# Nanobody substitutions against L-dopachrome isomerase

The target is L-dopachrome isomerase from a Verrucomicrobiales bacterium: MPLLKIQVSEEVSSEKVEVLLERGTDLVVDLMGKPRGVVQVVVEPGMAMAFGGEAGNSALVELRSLGLPEDMARELSAGICGMLEGELGVPAERVFINFFDFPRPMWGWDGKTFG

The starting nanobody, numbered sequentially like the target: DVQLVESGGGLVQAGGSLRLSCAASGFNIRSIDMYWGRQAPGKGREWVSGIFSPENFTAYASSVKGRFTISRDNAKNTLYLQMNNLKPEDTALYYCVKDNGPDGDEEPMFSDMHYWGQGTQVTVSS

A model of the two together, with the target as the first chain:
């Protein structure tokens, strides 16, 4: 059950948002081995953002999951940065990614928890 | 030792039904997220359906939603896939898949990290 949340500084067309939702889903499925049916992706363009004290093309990414090994984070960081550079031209050095490994009781779905 | 033994495959005409079984041993199927995957000839592996512990949440690939039903019998330690209204594009080797658990001590790749059965062949003729 992964949740990929992507905030980017620049405005993004609705067409490119749809591409990012699909590419983000594919990336999580391929790299994390999670079932596609329980992957959620959120894209928030046009966010007021500064990186290193500068406005301009940057992103903040949060990836939450049930089960997220530390060695997986390096591959995910590279994959996420590659996607954002390829689709939006965001330089990898202007992307922070936070990874969260959740215990099952702290993840809710369908009015219940996994705990 | 963990074992997954799939059965119930076969040759069926389009529109027909099959029920796949996966007999599990070496772990309690109730406590583990379980999936069905498939691999069509010349294609990569595709996730088909999952049932998630402990509440038995179910999810399906869009291509099978409404036609396939995943279930488990905890007393028999067995996972099932009921396949209705079968189509030629459902032709594949079907695998029962055990998730390696939520702790994340395993390698991250889907196909390399999960315990897989040997599979059961489903062939749907037009």
């Amino acid at each position: 059950m992964p949740l990929l949340k992507i905030q980017v500084s620049e405005e993004v067309s609705s067409e490119k948002v749809e591409v990012l939702l699909e590419r983000g889903t594919d990336l999580v499925v391929d790299l994390m081995g999670k079932p596609r049916g329980v992957v959620q992706v959120v894209v928030e363009p046009g966010m007021a953002m500064a990186f290193g004290g500068e406005a301009g093309n940057s992103a903040l990414v949060e990836l939450r999951s049930l089960g997220l090994p530390e060695d997986m984070a390096r591959e995910l960081s590279a994959g996420i940065c590659g996607m954002l550079e390829g689709e939006l031209g965001v330089p990898a050095e202007r992307v922070f990614i936070n990874f969260f490994d959740f215990p099952r009781p702290m993840w809710g779905w369908d009015g219940k928890t996994f705990g | 030792d963990v074992q997954l033994v799939e059965s119930g495959g076969g040759l069926v005409q389009a529109g027909g039904s099959l029920r796949l079984s996966c007999a599990a041993s070496g772990f309690n199927i109730r406590s583990i997220d379980m999936y069905w995957g498939r691999q069509a000839p010349g294609k990569g592996r595709e996730w088909v359906s999952g049932i998630f512990s402990p509440e038995n949440f179910t999810a399906y690939a869009s291509s099978v939603k409404g036609r396939f039903t995943i279930s488990r019998d905890n007393a028999k330690n067995t996972l099932y896939l009921q396949m209705n209204n079968l189509k030629p594009e459902d032709t594949a080797l079907y695998y029962c898949v055990k998730d390696n658990g939520p702790d994340g001590d395993e390698e991250p790749m889907f196909s390399d990290m999960h315990y897989w059965g040997q599979g059961t062949q489903v062939t749907v003729s037009s």

All structures and effects come from structure prediction and are computed, not measured.

## Step 1: P54G + F57L + E107Y + M113L

Problem: Does P54G + F57L + E107Y + M113L leave predicted binding intact?

Solution: Yes, and it improves it, making this the current lead. Y107 removes an acid near target D71, plausibly relieving repulsion, while L113 gains packing on target M32 and G33. L57 keeps target W109, K112 and F114 but loses D110, and G54 only grazes target F114 and G115. The pose shifts, adding hydrogen bonds from binder S53 to target R104 and binder E55 to target T113. No single substitution can claim the credit.

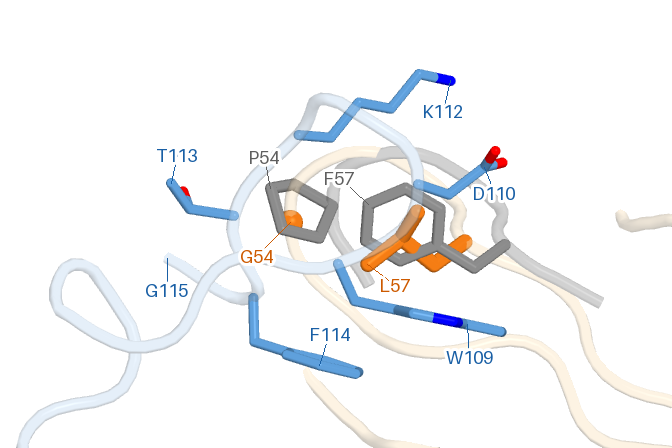
F57L and P54G near target W109 and F114, with old side chains gray, new ones orange and target residues blue. Each close-up shows one of several predicted models, with close polar atoms joined by dashes; a bond that most other predictions lack is treated as absent in the text.

## Step 2: G54E + E55R + L57N + P102S

Problem: What is the expected binding outcome of G54E + E55R + L57N + P102S?

Solution: Probably much diminished binding, with no reliable placement. R55 puts a positive charge where glutamate met target K112 and T113, and polar N57 replaces leucine against target aromatics. Either could hurt, as could adding bulk at 54 or losing the proline on target P69.

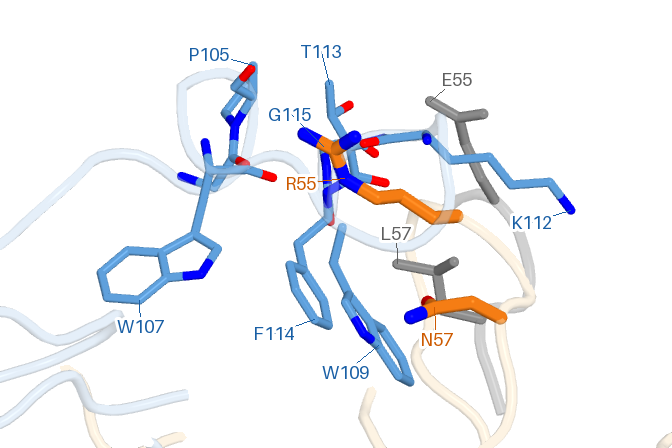
E55R and L57N, overlaid on the earlier pose, near target W109, K112 and F114.

## Step 3: D33E + F52Y

Problem: Does D33E + F52Y favour predicted binding or disfavour it?

Solution: Strongly disfavours it, and docking becomes uncertain. Binder D33 forms a salt bridge with target R104, while binder F52 nestles among target M1, P35, V38, W109 and F114. A longer acid or an added hydroxyl may not fit.

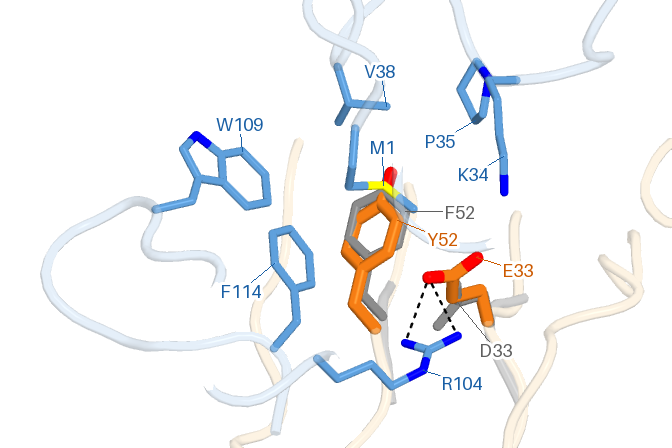
F52Y and D33E with target P35, V38, R104 and F114.

## Step 4: D33E + L57V

Problem: What's the verdict on D33E + L57V?

Solution: Unfavourable, with far weaker predicted binding and no dependable pose. D33E's recurrence casts suspicion on lengthening that acid, but the shorter V57 might also fall short of target W109 and F114.

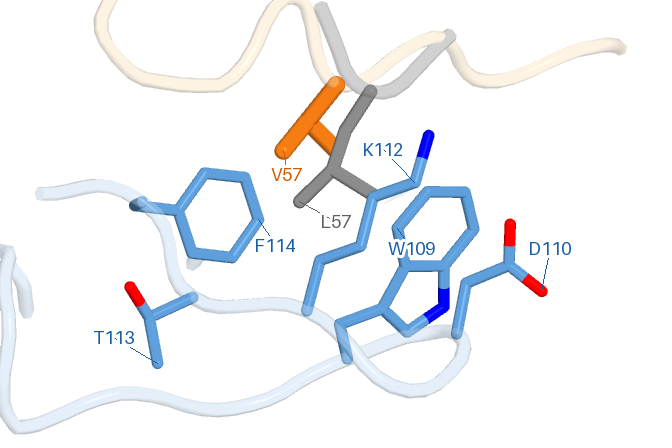
L57V beside target W109, K112 and F114.

## Step 5: Y35Q + S53Y + E55P + L113P

Problem: In short, what effect should Y35Q + S53Y + E55P + L113P have?

Solution: It is expected to diminish binding greatly, leaving the orientation unresolved. The original residues pack on target P35, M32 and G33 and hydrogen-bond to target R104 and T113. All are disturbed at once, and the prolines may also distort their loops.

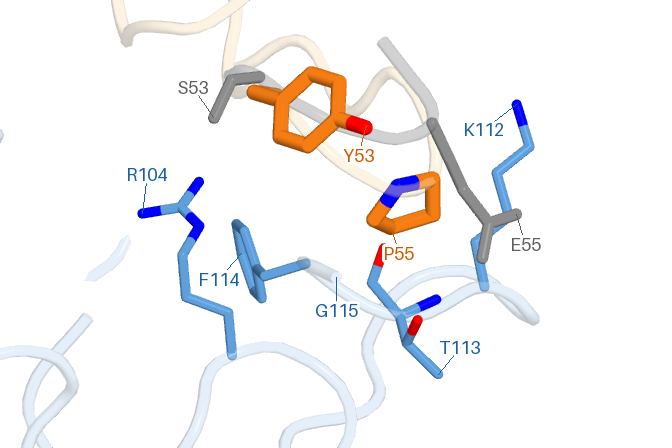
S53Y and E55P, overlaid on the earlier pose, near target R104 and T113.

## Step 6: G54D + L113M

Problem: Does G54D + L113M leave predicted binding intact?

Solution: No, it impairs it severely, and no convincing complex emerges. Methionine at 113 had no stable contact in the starting design, whereas leucine reaches target M32. As in step 2, an acid at 54 may also sit badly near the target's terminal G115.

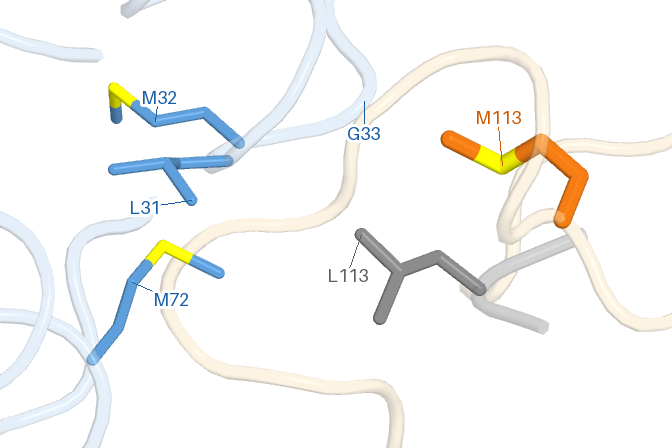
L113M, overlaid on the earlier pose, near target M32 and G33.

## Step 7: N56D + D99Y

Problem: What is the expected binding outcome of N56D + D99Y?

Solution: Probably improved binding, and both substitutions join the current lead. Neither position had a lasting contact. Y99 now hydrogen-bonds to the target's M32 backbone and packs on its G33 and K34. Binder D103 gains a salt bridge with target R104, and binder H114 meets target G33. D56 stays uninvolved, so Y99 is the likelier contributor.

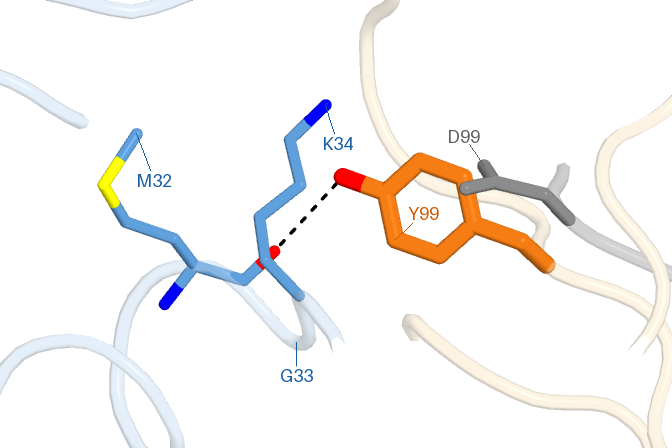
D99Y with target M32, G33 and K34.

## Step 8: Y107I + H114S

Problem: Does Y107I + H114S favour predicted binding or disfavour it?

Solution: Disfavours it. Binder H114 packs on target G33 and hydrogen-bonds to its backbone, which the smaller serine scarcely reaches. I107 loses only a glancing contact with target G67, so the histidine probably matters more. A few contacts gained elsewhere do not compensate.

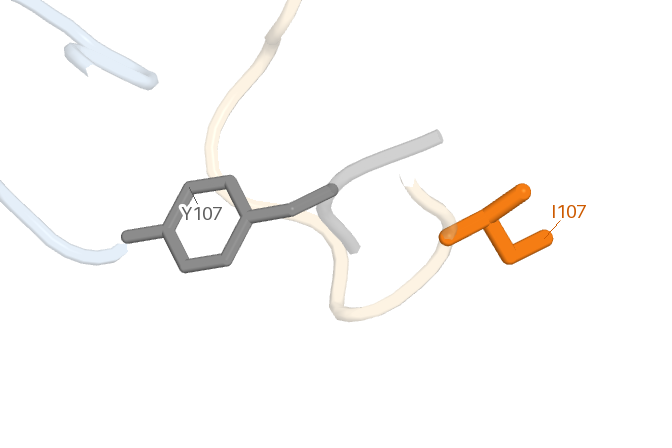
Y107I, with the old binder overlaid on the new pose.

## Step 9: F52Y + G104T

Problem: What's the verdict on F52Y + G104T?

Solution: Unfavourable, with much weaker predicted binding and no trustworthy placement. F52Y again brings a hydroxyl into a hydrophobic patch, a plausible cause. Binder G104 only brushes target G67, but a branched threonine could constrain the CDR3 loop.

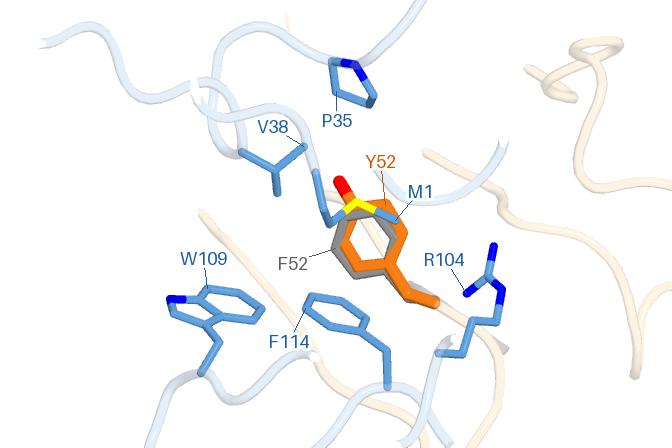
F52Y among target M1, P35, V38 and F114.

## Step 10: F52L + D103F

Problem: Briefly, what should F52L + D103F do?

Solution: It is expected to diminish binding sharply, with docking left uncertain. Leucine keeps position 52 hydrophobic but may fill the patch less fully than a ring. F103 cannot form aspartate's salt bridge with target R104.

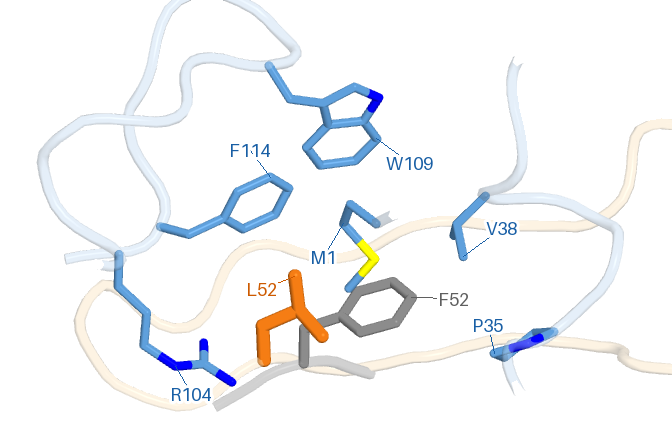
F52L among target M1, P35, V38 and F114.

## Step 11: Y99P + Y107L

Problem: Does Y99P + Y107L leave predicted binding intact?

Solution: No, it impairs it badly. P99 loses tyrosine's hold on target M32, G33 and K34, and L107 makes no lasting contact. The pose shifts and binder P102 leaves target G67, P69 and M72, which new packing by binder E106 and M109 does not offset.

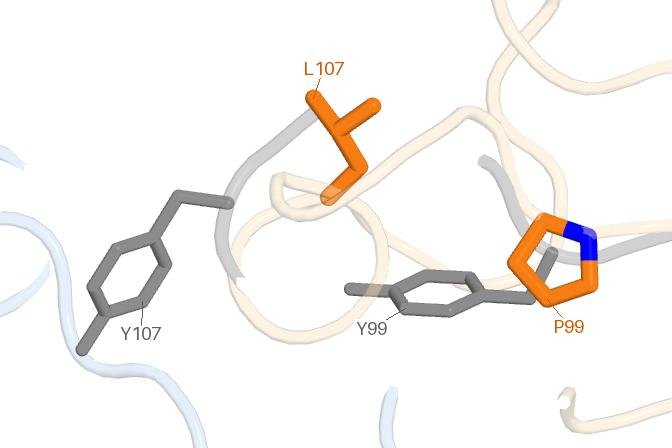
Y99P and Y107L, with the old binder overlaid on the new pose.

## Step 12: Y99F + D103L

Problem: What is the expected binding outcome of Y99F + D103L?

Solution: Probably far poorer binding, without a credible pose. F99 lacks the hydroxyl that presumably bonds to the target's M32 backbone, and L103 lacks the charge that pairs with target R104. Either loss could be responsible.

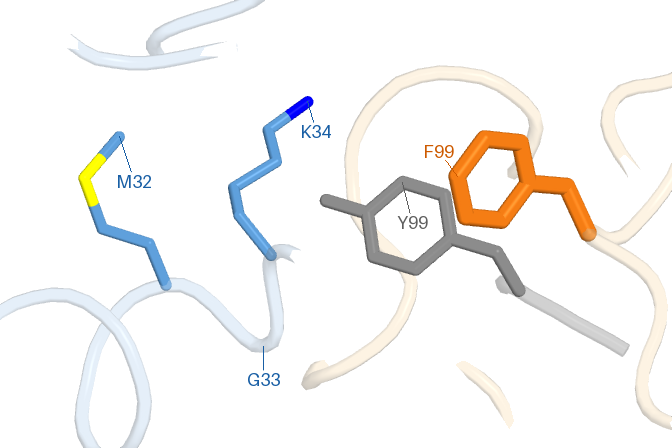
Y99F with target M32, G33 and K34.

## Step 13: G104M + L113F

Problem: Does G104M + L113F favour predicted binding or disfavour it?

Solution: Favours it, and this becomes the current lead. Binder M104 packs on target R104, where glycine only brushed target G67. Binder F113 keeps target M32 and trades G33 for M72, and methionines generally suit an aromatic ring. Binder Y99 moves its hydrogen bond to target K34. The added nonpolar contact may explain the gain.

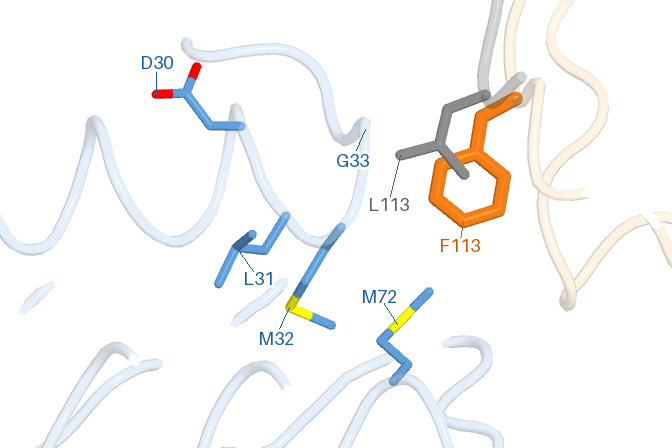
L113F near target M32, G33 and M72.

## Step 14: D103I + M104D

Problem: What's the verdict on D103I + M104D?

Solution: Unfavourable, with far weaker predicted binding. In the current lead, binder D103 forms salt bridges with target K34 and R104 and packs on target L66. Neither I103 nor D104 holds any contact, so moving the acid along by one position apparently cannot replace it.

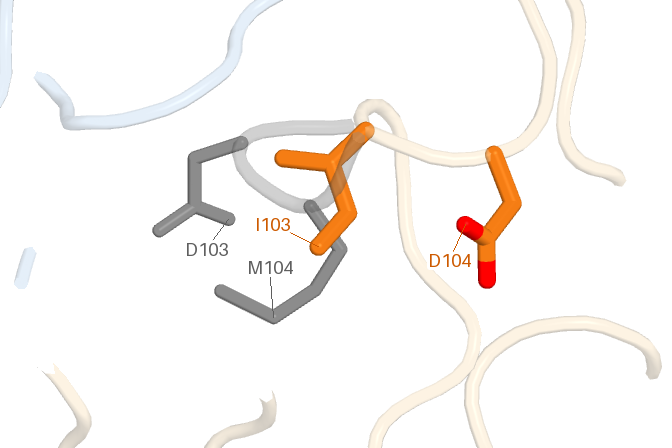
D103I and M104D, with the old binder overlaid on the new pose.

## Step 15: D103I + F110P

Problem: In a sentence, what effect should D103I + F110P have?

Solution: It is expected to diminish binding greatly, leaving no reliable pose. Both of binder D103's salt bridges are forfeited again. Binder F110 has no stable target contact, though proline there could reshape the loop.

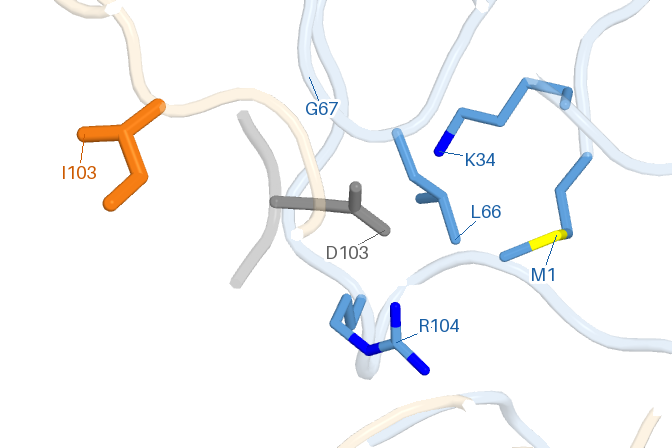
D103I, overlaid on the earlier pose, near target K34, L66 and R104.

## Step 16: S53A + E55S + P102G + D103L

Problem: Does S53A + E55S + P102G + D103L leave predicted binding intact?

Solution: No, it impairs it heavily. A53 and S55 merely pack on target R104 and F114, giving up hydrogen bonds to target R104 and T113. G102 retains only a faint touch on target M72, and L103 loses the salt bridges. The losses probably add up.

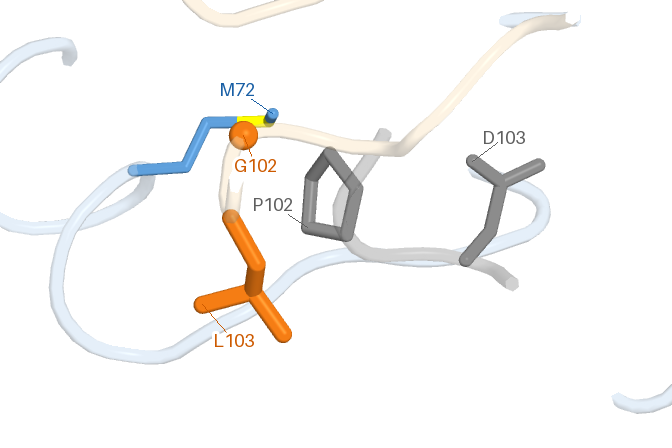
D103L and P102G with target M72, the old binder overlaid on the new pose.

## Step 17: E55S + F113L

Problem: What is the expected binding outcome of E55S + F113L?

Solution: Probably diminished binding. S55 packs on target F114 but loses glutamate's hydrogen bonds to target T113, and L113 keeps target M32 but not M72. Binder D103 also loses its salt bridge with target K34. Both substitutions shrink a contacting side chain, so either may contribute.

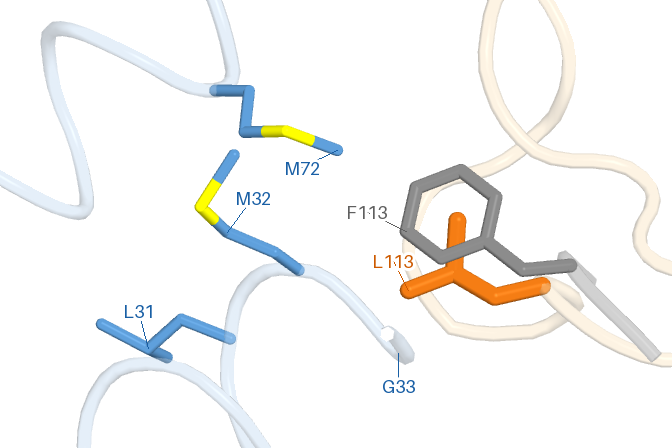
F113L near target M32 and M72.

## What the predictions favour

The best design is that of step 13, carrying P54G + N56D + F57L + D99Y + G104M + E107Y + M113F relative to the start: DVQLVESGGGLVQAGGSLRLSCAASGFNIRSIDMYWGRQAPGKGREWVSGIFSGEDLTAYASSVKGRFTISRDNAKNTLYLQMNNLKPEDTALYYCVKYNGPDMDEYPMFSDFHYWGQGTQVTVSS

Its predicted binding is far better than the starting nanobody's, with moderate confidence in the interface.

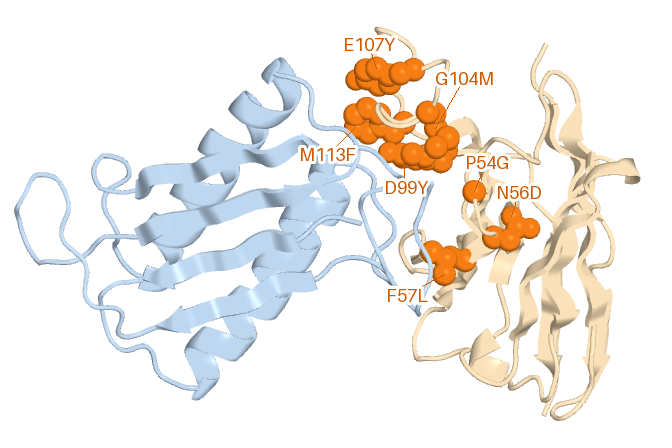
The final complex, with the target pale blue, the binder pale orange and changed side chains as orange spheres.

Because substitutions always come in groups, each preference is an inference. The predictions favour short acids at binder 33 and 103, both pairing with target R104 and the latter also with target K34. Hydrogen bonds run from binder S53, E55, Y99 and H114 to target R104, T113, K34 and G33, respectively.

Nonpolar packing supplies the rest. Binder F52, Y35 and W47 gather around target P35, and binder L57 covers target W109 and F114. Binder P102 and F113 meet target M72, and binder M104 lies against target R104.

The predictions argue against hydrophobic replacements for binder D103, lengthening D33, exchanging F52 for tyrosine or leucine, acids at 54, and stripping the hydrogen-bonding groups from 55, 99 or 114.